Substitutions in a nanobody designed against flagellar protein FliT

The target is flagellar protein FliT from Cytobacillus: MTATTDLIVCTRELLLHLNQGLPEHEREAYIKKTDNLLDQRFILMRQVDFQSTEAQKMKDVLLKQDRAIKQLLDQHQQIIKDDIKRLKVQKVKSKQYANPYEAVGMSDGVFYDKRN

The starting nanobody, numbered sequentially along its chain: EVQLVESGGGVVQPGGSLRLSCAASGFTFSSYIMSWVRQAPGKGPEWVSSIFIISNAALYADSVKGRFTISRDNSKNTLYLQMNSLRPEDTALYYCARDSGGFDITDFDYSSQGTLVTVSS

The predicted pose of the binder on its target:
């Protein structure tokens, strides 16, 4: 069993995981598994001799896998960014209903970096 | 508009070194596998090196292993090729290329015009 073969197998497991899609619920466990697989892949990338005949024979597979991972990670990051932006808008609206004086800046009279 | 502009070619003696640069614009540079290709006089294109997206690991043609180093700086949208221990057979037009996403390593959708590297005494 070679480092190149181990890298290809690990990367396929990562791609199968990423292709399931970012879930709406229990997202933390999904992301933790993604991070673990990325860490495992990083270790294997350091073990591969990319100048070897074996890596050269598999170069198209290795490069295609790298592109696919990047594309899927970018898609997941964009979904997370959009969800954070939507949650921030909802938090601002909820705060305005619960404490309208905070929205207009009516607080006690003390202004220093610890309060504002 | 996608643009790839290379520089750093010239004439050098055997055993010498050159560093090629390729400035990219008009696309998200960090999302593409990038390659160096060379074409010697009277020959077809020869793939030289490609660089991964995620880890910046690299693949090299057997003819240049141990002598050439590909790298990228995504903050500057620039691809590099450090060429050491140059030999007369390294004489070629060198150009950078963006991978088209196909299976053939020479399947590029955009390439630079090329810079001439001449290795002679």
């Amino acid at each position: 069993m070679t480092a190149t073969t181990d890298l290809i197998v690990c990367t396929r497991e990562l791609l199968l995981h990423l292709n399931q899609g970012l879930p709406e619920h229990e997202r933390e466990a999904y992301i933790k598994k993604t991070d673990n697989l990325l860490d495992q892949r990083f270790i294997l990338m350091r073990q591969v001799d990319f100048q070897s005949t074996e890596a050269q024979k598999m170069k198209d597979v290795l490069l295609k896998q790298d592109r696919a991972i990047k594309q899927l990670l970018d898609q997941h990051q964009q979904i997370i960014k959009d969800d954070i932006k939507r949650l921030k808008v909802q938090k601002v609206k909820s705060k305005q209903y619960a404490n309208p004086y905070e929205a207009v800046g009516m607080s006690d009279g003390v202004f220093y970096d610890k309060r504002n | 508009e996608v643009q790839l502009v290379e520089s750093g070619g010239g004439v050098v003696q055997p055993g010498g070194s050159l560093r090629l640069s390729c400035a990219a614009s008009g696309f998200t540079f960090s999302s593409y596998i990038m390659s160096w290709v060379r074409q010697a006089p009277g020959k077809g294109p020869e793939w030289v090196s490609s660089i991964f997206i995620i880890s910046n690991a690299a693949l090299y043609a057997d003819s240049v292993k141990g002598r050439f180093t590909i790298s990228r700086d995504n903050s500057k949208n620039t691809l590099y090729l450090q060429m050491n221990s140059l030999r007369p057979e390294d004489t070629a037009l060198y150009y950078c290329a963006r991978d088209s996403g196909g299976f053939d390593i020479t399947d590029f959708d955009y390439s630079s015009q090329g810079t001439l590297v001449t290795v002679s005494s």

All structures and binding effects described here are computed predictions, and none has been measured.

Q: What does D99G+F103M do to the starting nanobody?

A: The pair is predicted to be tolerated, with no real gain, so the start remains the reference, the design on which the next step builds. Binder position 99 gives up its salt bridge to target R67, and M103 only grazes target K64, where the phenylalanine rested. New contacts, including a backbone hydrogen bond from binder S100 to target R67, may compensate.

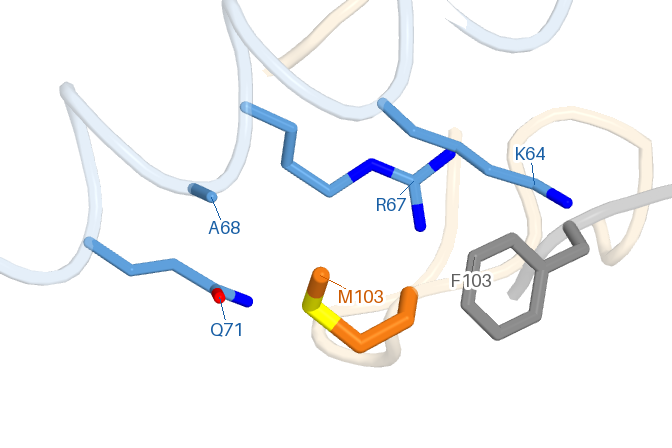
F103M near target K64, R67 and Q71, with the old binder laid onto the new pose, the old side chain gray, the new one orange and target residues blue. In every panel, a dashed line is a polar contact in that particular model; the description keeps to bonds found in a majority of the models.

Q: How does G101Q fare?

A: It is predicted to be severely damaging and is dropped. The binder's glycine lies at the edge of target R67. The variant cannot be placed reliably on the target, so no contacts explain the loss.

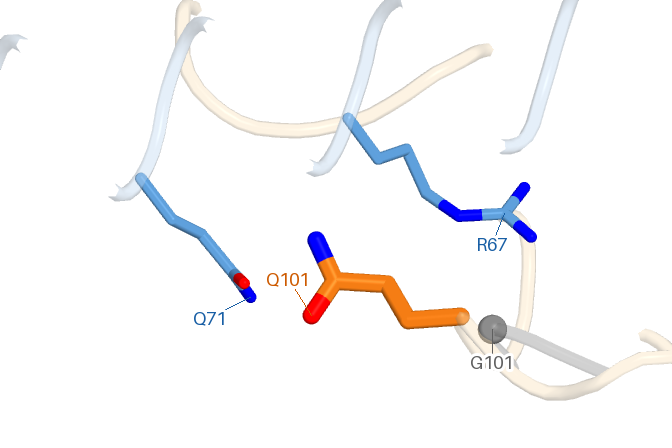
G101Q with target R67 and Q71.

Q: What comes of F103D?

A: By the model, this design is more likely to bind, and it becomes the reference. Packing against target K64 gives way to a backbone hydrogen bond with that residue, while binder S50 settles against target L63. An acidic side chain may suit the neighbouring lysine, although no salt bridge appears.

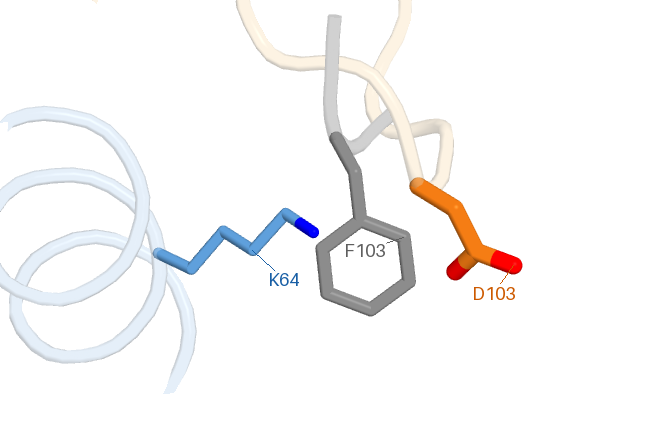
F103D beside target K64, with the old binder laid onto the new pose.

Q: What happens with I54R+L59V?

A: The pair is predicted to be very damaging and is discarded. In the reference, binder I54 lies against target D66, I69 and K70, and binder L59 against target F50, A55, K59 and L63. Adding charge at one site or shortening the other could spoil this packing, but the variant has no dependable pose and neither substitution is isolated.

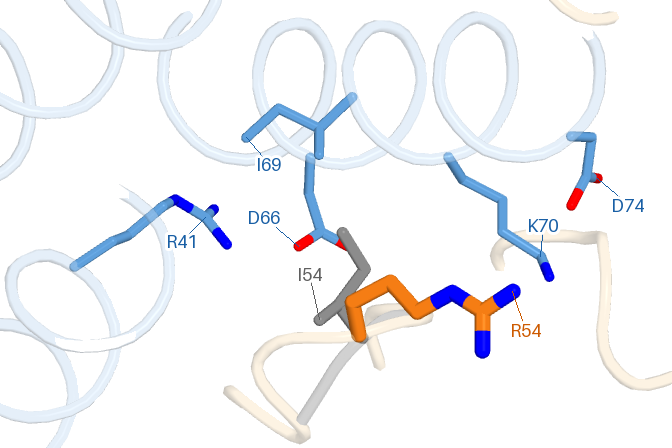
I54R laid onto the earlier pose, among target R41, D66, I69 and K70.

Q: What is the effect of S31D?

A: Binding is less likely, by the model, and serine stays. It only brushes target K70 and D74, whereas aspartate forms a salt bridge with K70 but also approaches the negative D74. That repulsion may outweigh the new pairing.

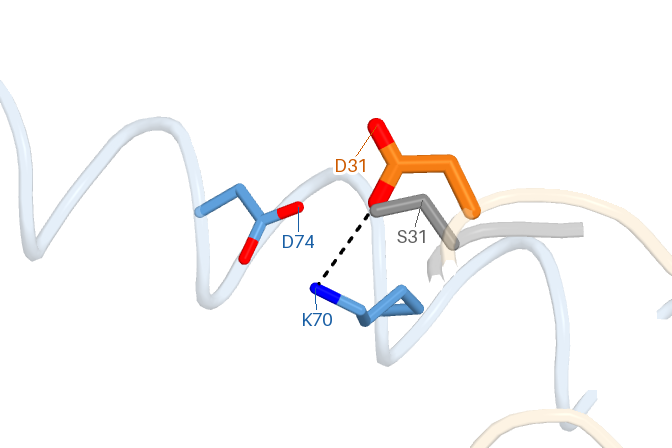
S31D with target K70 and D74.

Q: How does L59W compare with the reference?

A: It is predicted to be strongly damaging, so leucine is kept. Tryptophan still meets target F50, K59 and L63 and trades target A55 for L62, but binder K65 loses its hydrogen bonds to target Q51 and Q56. The bulky double ring may push nearby parts of the interface out of place.

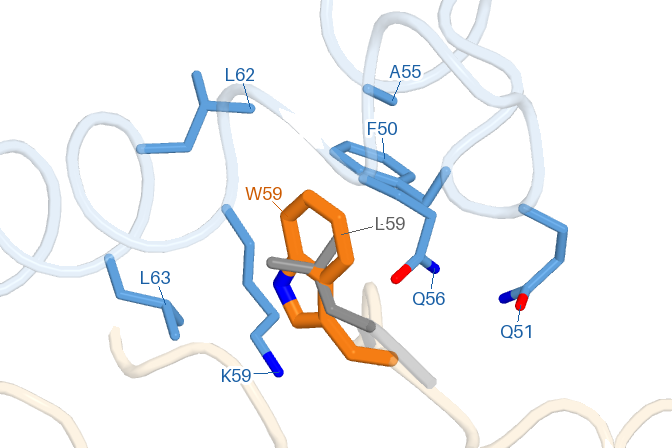
L59W among target F50, A55, K59, L62 and L63.

Q: What about S31Y?

A: This variant is far less likely to bind, by the model, and is set aside. A large ring may not fit where serine skirts target K70 and D74, though there is no trustworthy pose to confirm it.

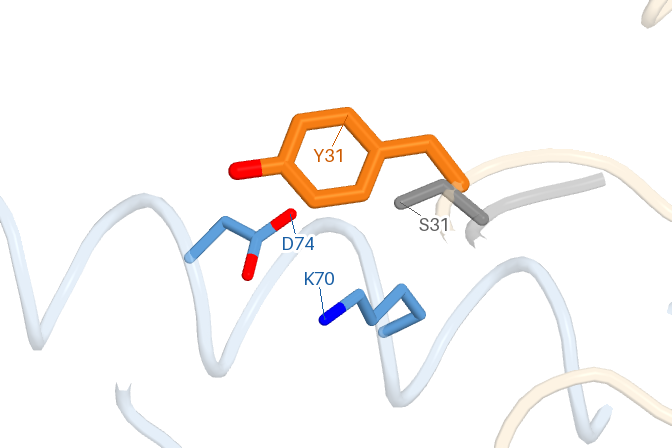
S31Y with target K70 and D74.

Q: What does I105P change?

A: The step is predicted to be damaging, and isoleucine remains. Proline keeps the packing against target D60 and L63 and adds K64, yet binder D103 loses its backbone hydrogen bond to that lysine. Proline's rigid backbone may reshape the loop.

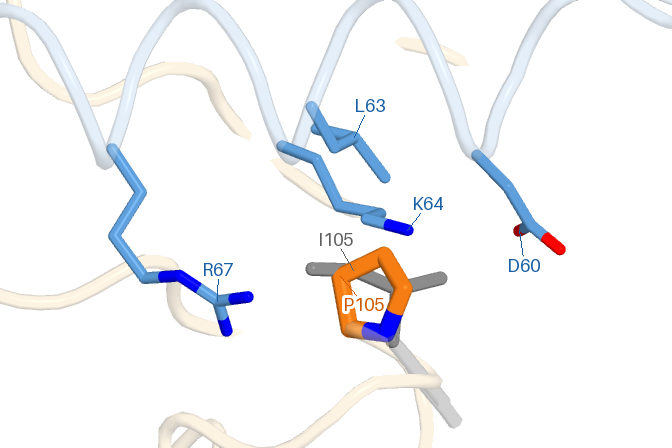
I105P near target D60, L63 and K64.

Q: How does G101Q+T106D fare?

A: The pair is predicted to be advantageous and joins the reference. Both positions previously made only marginal contact. Binder Q101 now rests on target R67 and hydrogen-bonds to target Q71, while binder D106 forms a salt bridge with target K59 despite the like charge of target D60 nearby. G101Q alone was very damaging in the starting design, so its effect appears to depend on context, perhaps D106, D103 or both. T106D is not tested alone.

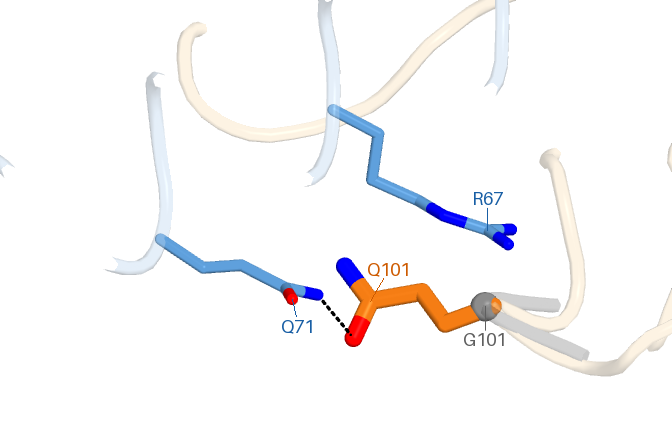
G101Q beside target R67 and Q71.

Q: What follows from I33Y?

A: By the model, binding becomes much less likely, and the reference stands. Tyrosine contacts target L63 as isoleucine does, but binder S50 leaves that leucine, binder L59 leaves target A55, and binder Q101 loses its bond to target Q71. The extra bulk may wedge the surfaces apart.

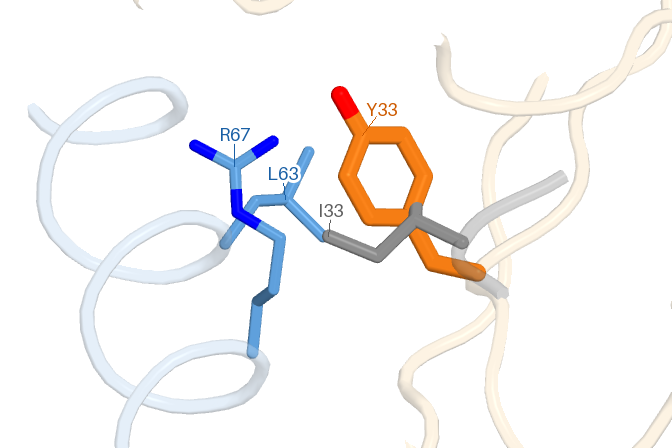
I33Y with target L63 and R67.

Q: What does S55I do?

A: It is predicted to be advantageous and is carried forward. Serine scarcely reaches target M45, whereas isoleucine nestles against target R41, M45, F50 and D66 and makes a backbone hydrogen bond to D66. Filling this partly hydrophobic patch probably outweighs the contact that binder F52 loses with target M45.

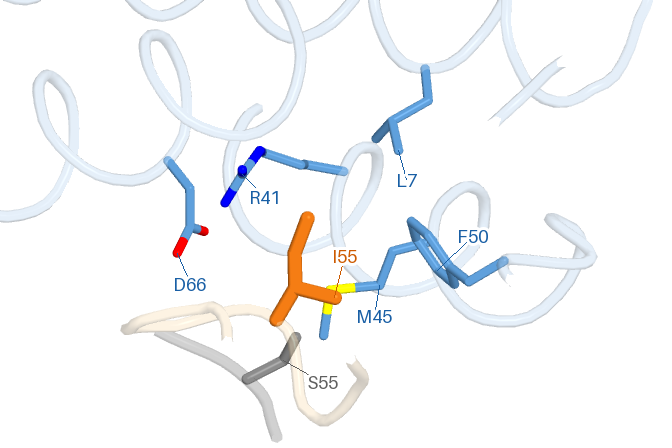
S55I among target R41, M45, F50 and D66.

Q: And A58L?

A: The substitution is predicted to be highly damaging and is not kept. The binder's alanine has only glancing contact with target F50, and the variant finds no reliable pose, so the contacts leave the result unexplained.

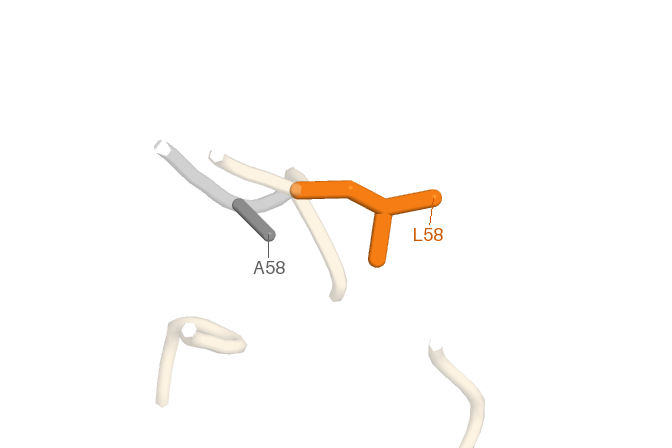
A58L, with no target residue close enough to be drawn.

Q: What is the result of S50G+L59I?

A: The design is far less likely to bind, by the model, so neither substitution is retained. Binder S50 and L59 both lean on target L63 in the reference. Removing one side chain and changing the branching of the other could undo that fit, but with no credible pose or single variants, the cause stays open.

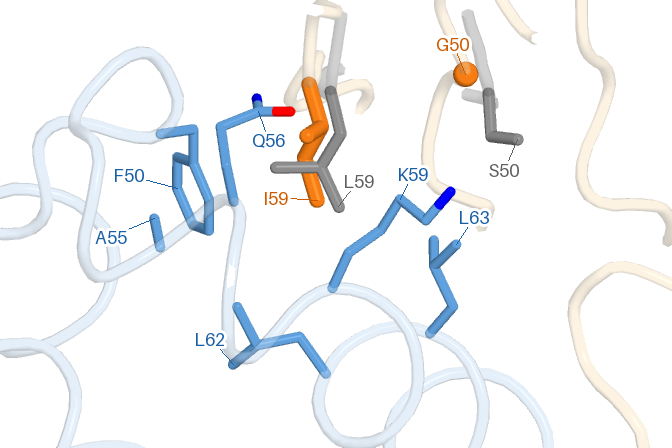
S50G+L59I near target F50, A55, K59 and L63.

Q: How does I105E turn out?

A: It is predicted to be damaging, and isoleucine stays. Its packing against target D60, L63 and K64 disappears, as glutamate finds no lasting partner. Binder G102 and D103 also lose their backbone hydrogen bonds to target R67 and K64, respectively. An acid probably sits poorly beside the target's acidic D60 and nonpolar L63.

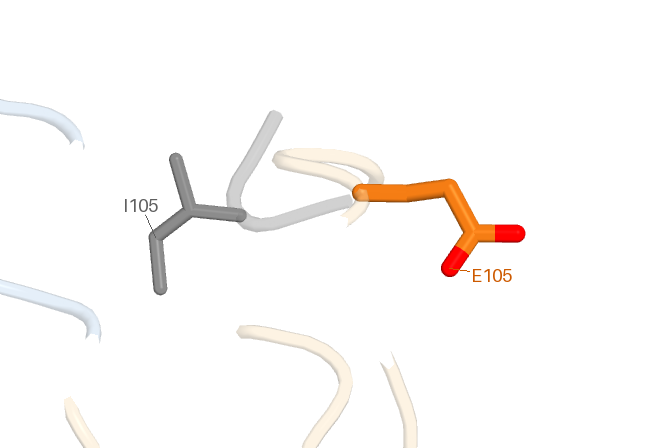
I105E, with the old binder laid onto the new pose and no target residue close enough to be drawn.

Q: What happens with I33T?

A: This step is predicted to be very damaging and is dropped. Isoleucine presses on target L63 and R67, but the smaller, polar threonine hardly reaches L63. Together with I33Y, this suggests a need for a medium-sized hydrophobic side chain.

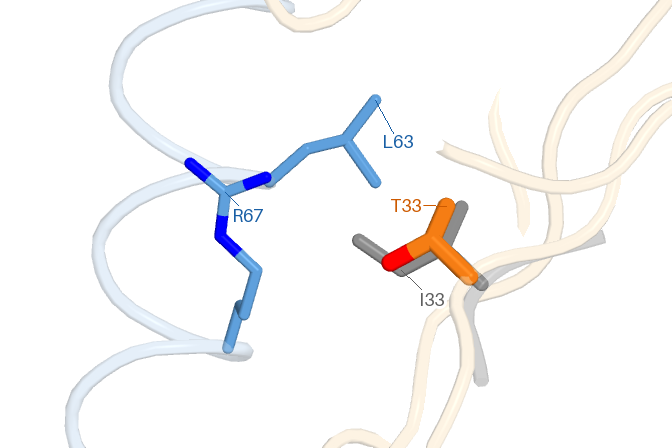
I33T with target L63 and R67.

Q: What does I55L change?

A: The variant is less likely to bind, by the model, and I55 is kept. Leucine retains target R41 and M45 and the backbone hydrogen bond to target D66, but no longer packs against target F50 or D66. The two side chains are isomers, so shape seems to matter here.

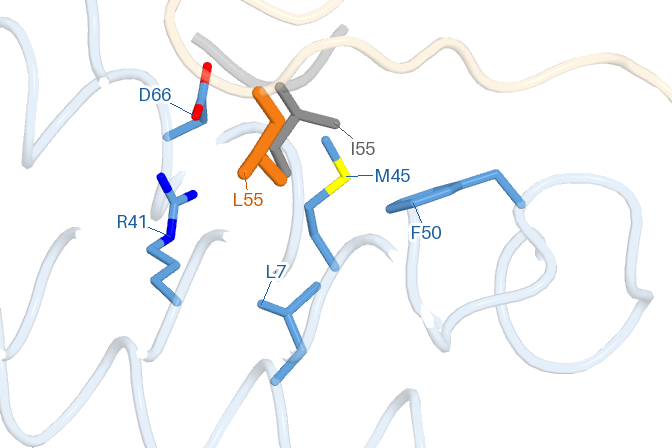
I55L among target R41, M45, F50 and D66.

Q: How does L59F fare?

A: It is predicted to be tolerated without a clear benefit, so the reference is unchanged. Phenylalanine keeps all of leucine's partners and adds target Q56 and L62, while binder S50 leaves target L63 and binder K65 loses its bond to target Q56. Unlike tryptophan, it preserves the contact with target A55 and the bond from binder K65 to target Q51, which may explain why this ring is accepted.

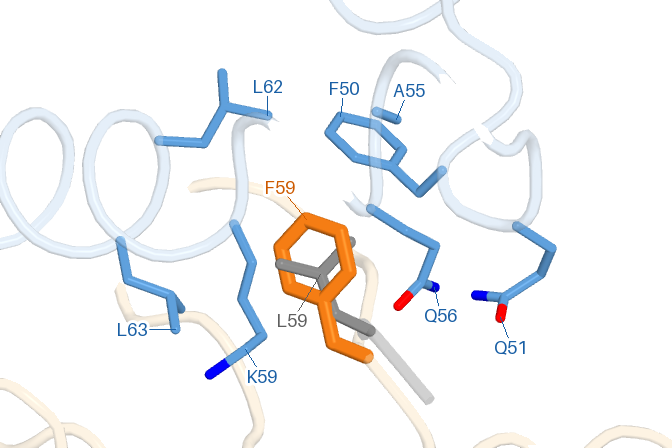
L59F among target F50, A55, Q56, K59, L62 and L63.

The best design overall carries S55I+G101Q+F103D+T106D and is, by the model, far more likely to bind than the start.

Its sequence is: EVQLVESGGGVVQPGGSLRLSCAASGFTFSSYIMSWVRQAPGKGPEWVSSIFIIINAALYADSVKGRFTISRDNSKNTLYLQMNSLRPEDTALYYCARDSQGDDIDDFDYSSQGTLVTVSS

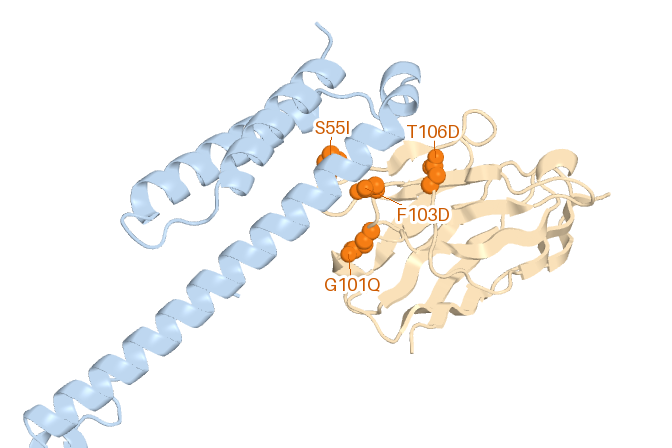
The whole final complex, with the target pale blue, the binder pale orange and side chains that differ from the start as orange spheres.

The predictions favor a closely fitted hydrophobic core, with binder I33, F52 and L59 gathered around target L63, and binder I53, I54 and I55 making backbone hydrogen bonds to target D66. Of the side chains tried, isoleucine suits binder positions 33 and 55 best, and leucine or phenylalanine suits 59. Around this core, they favor polar partners: binder D103 by target K64, and binder Q101 together with D106, reaching target Q71 and K59.

The predictions argue against extra bulk at binder positions 31, 33 and 58, tryptophan at 59, threonine at 33, and proline or glutamate in place of I105. Acidic residues need testing site by site, since the target's lysines have acidic neighbours and a modelled salt bridge, as at binder position 31, does not ensure a better design.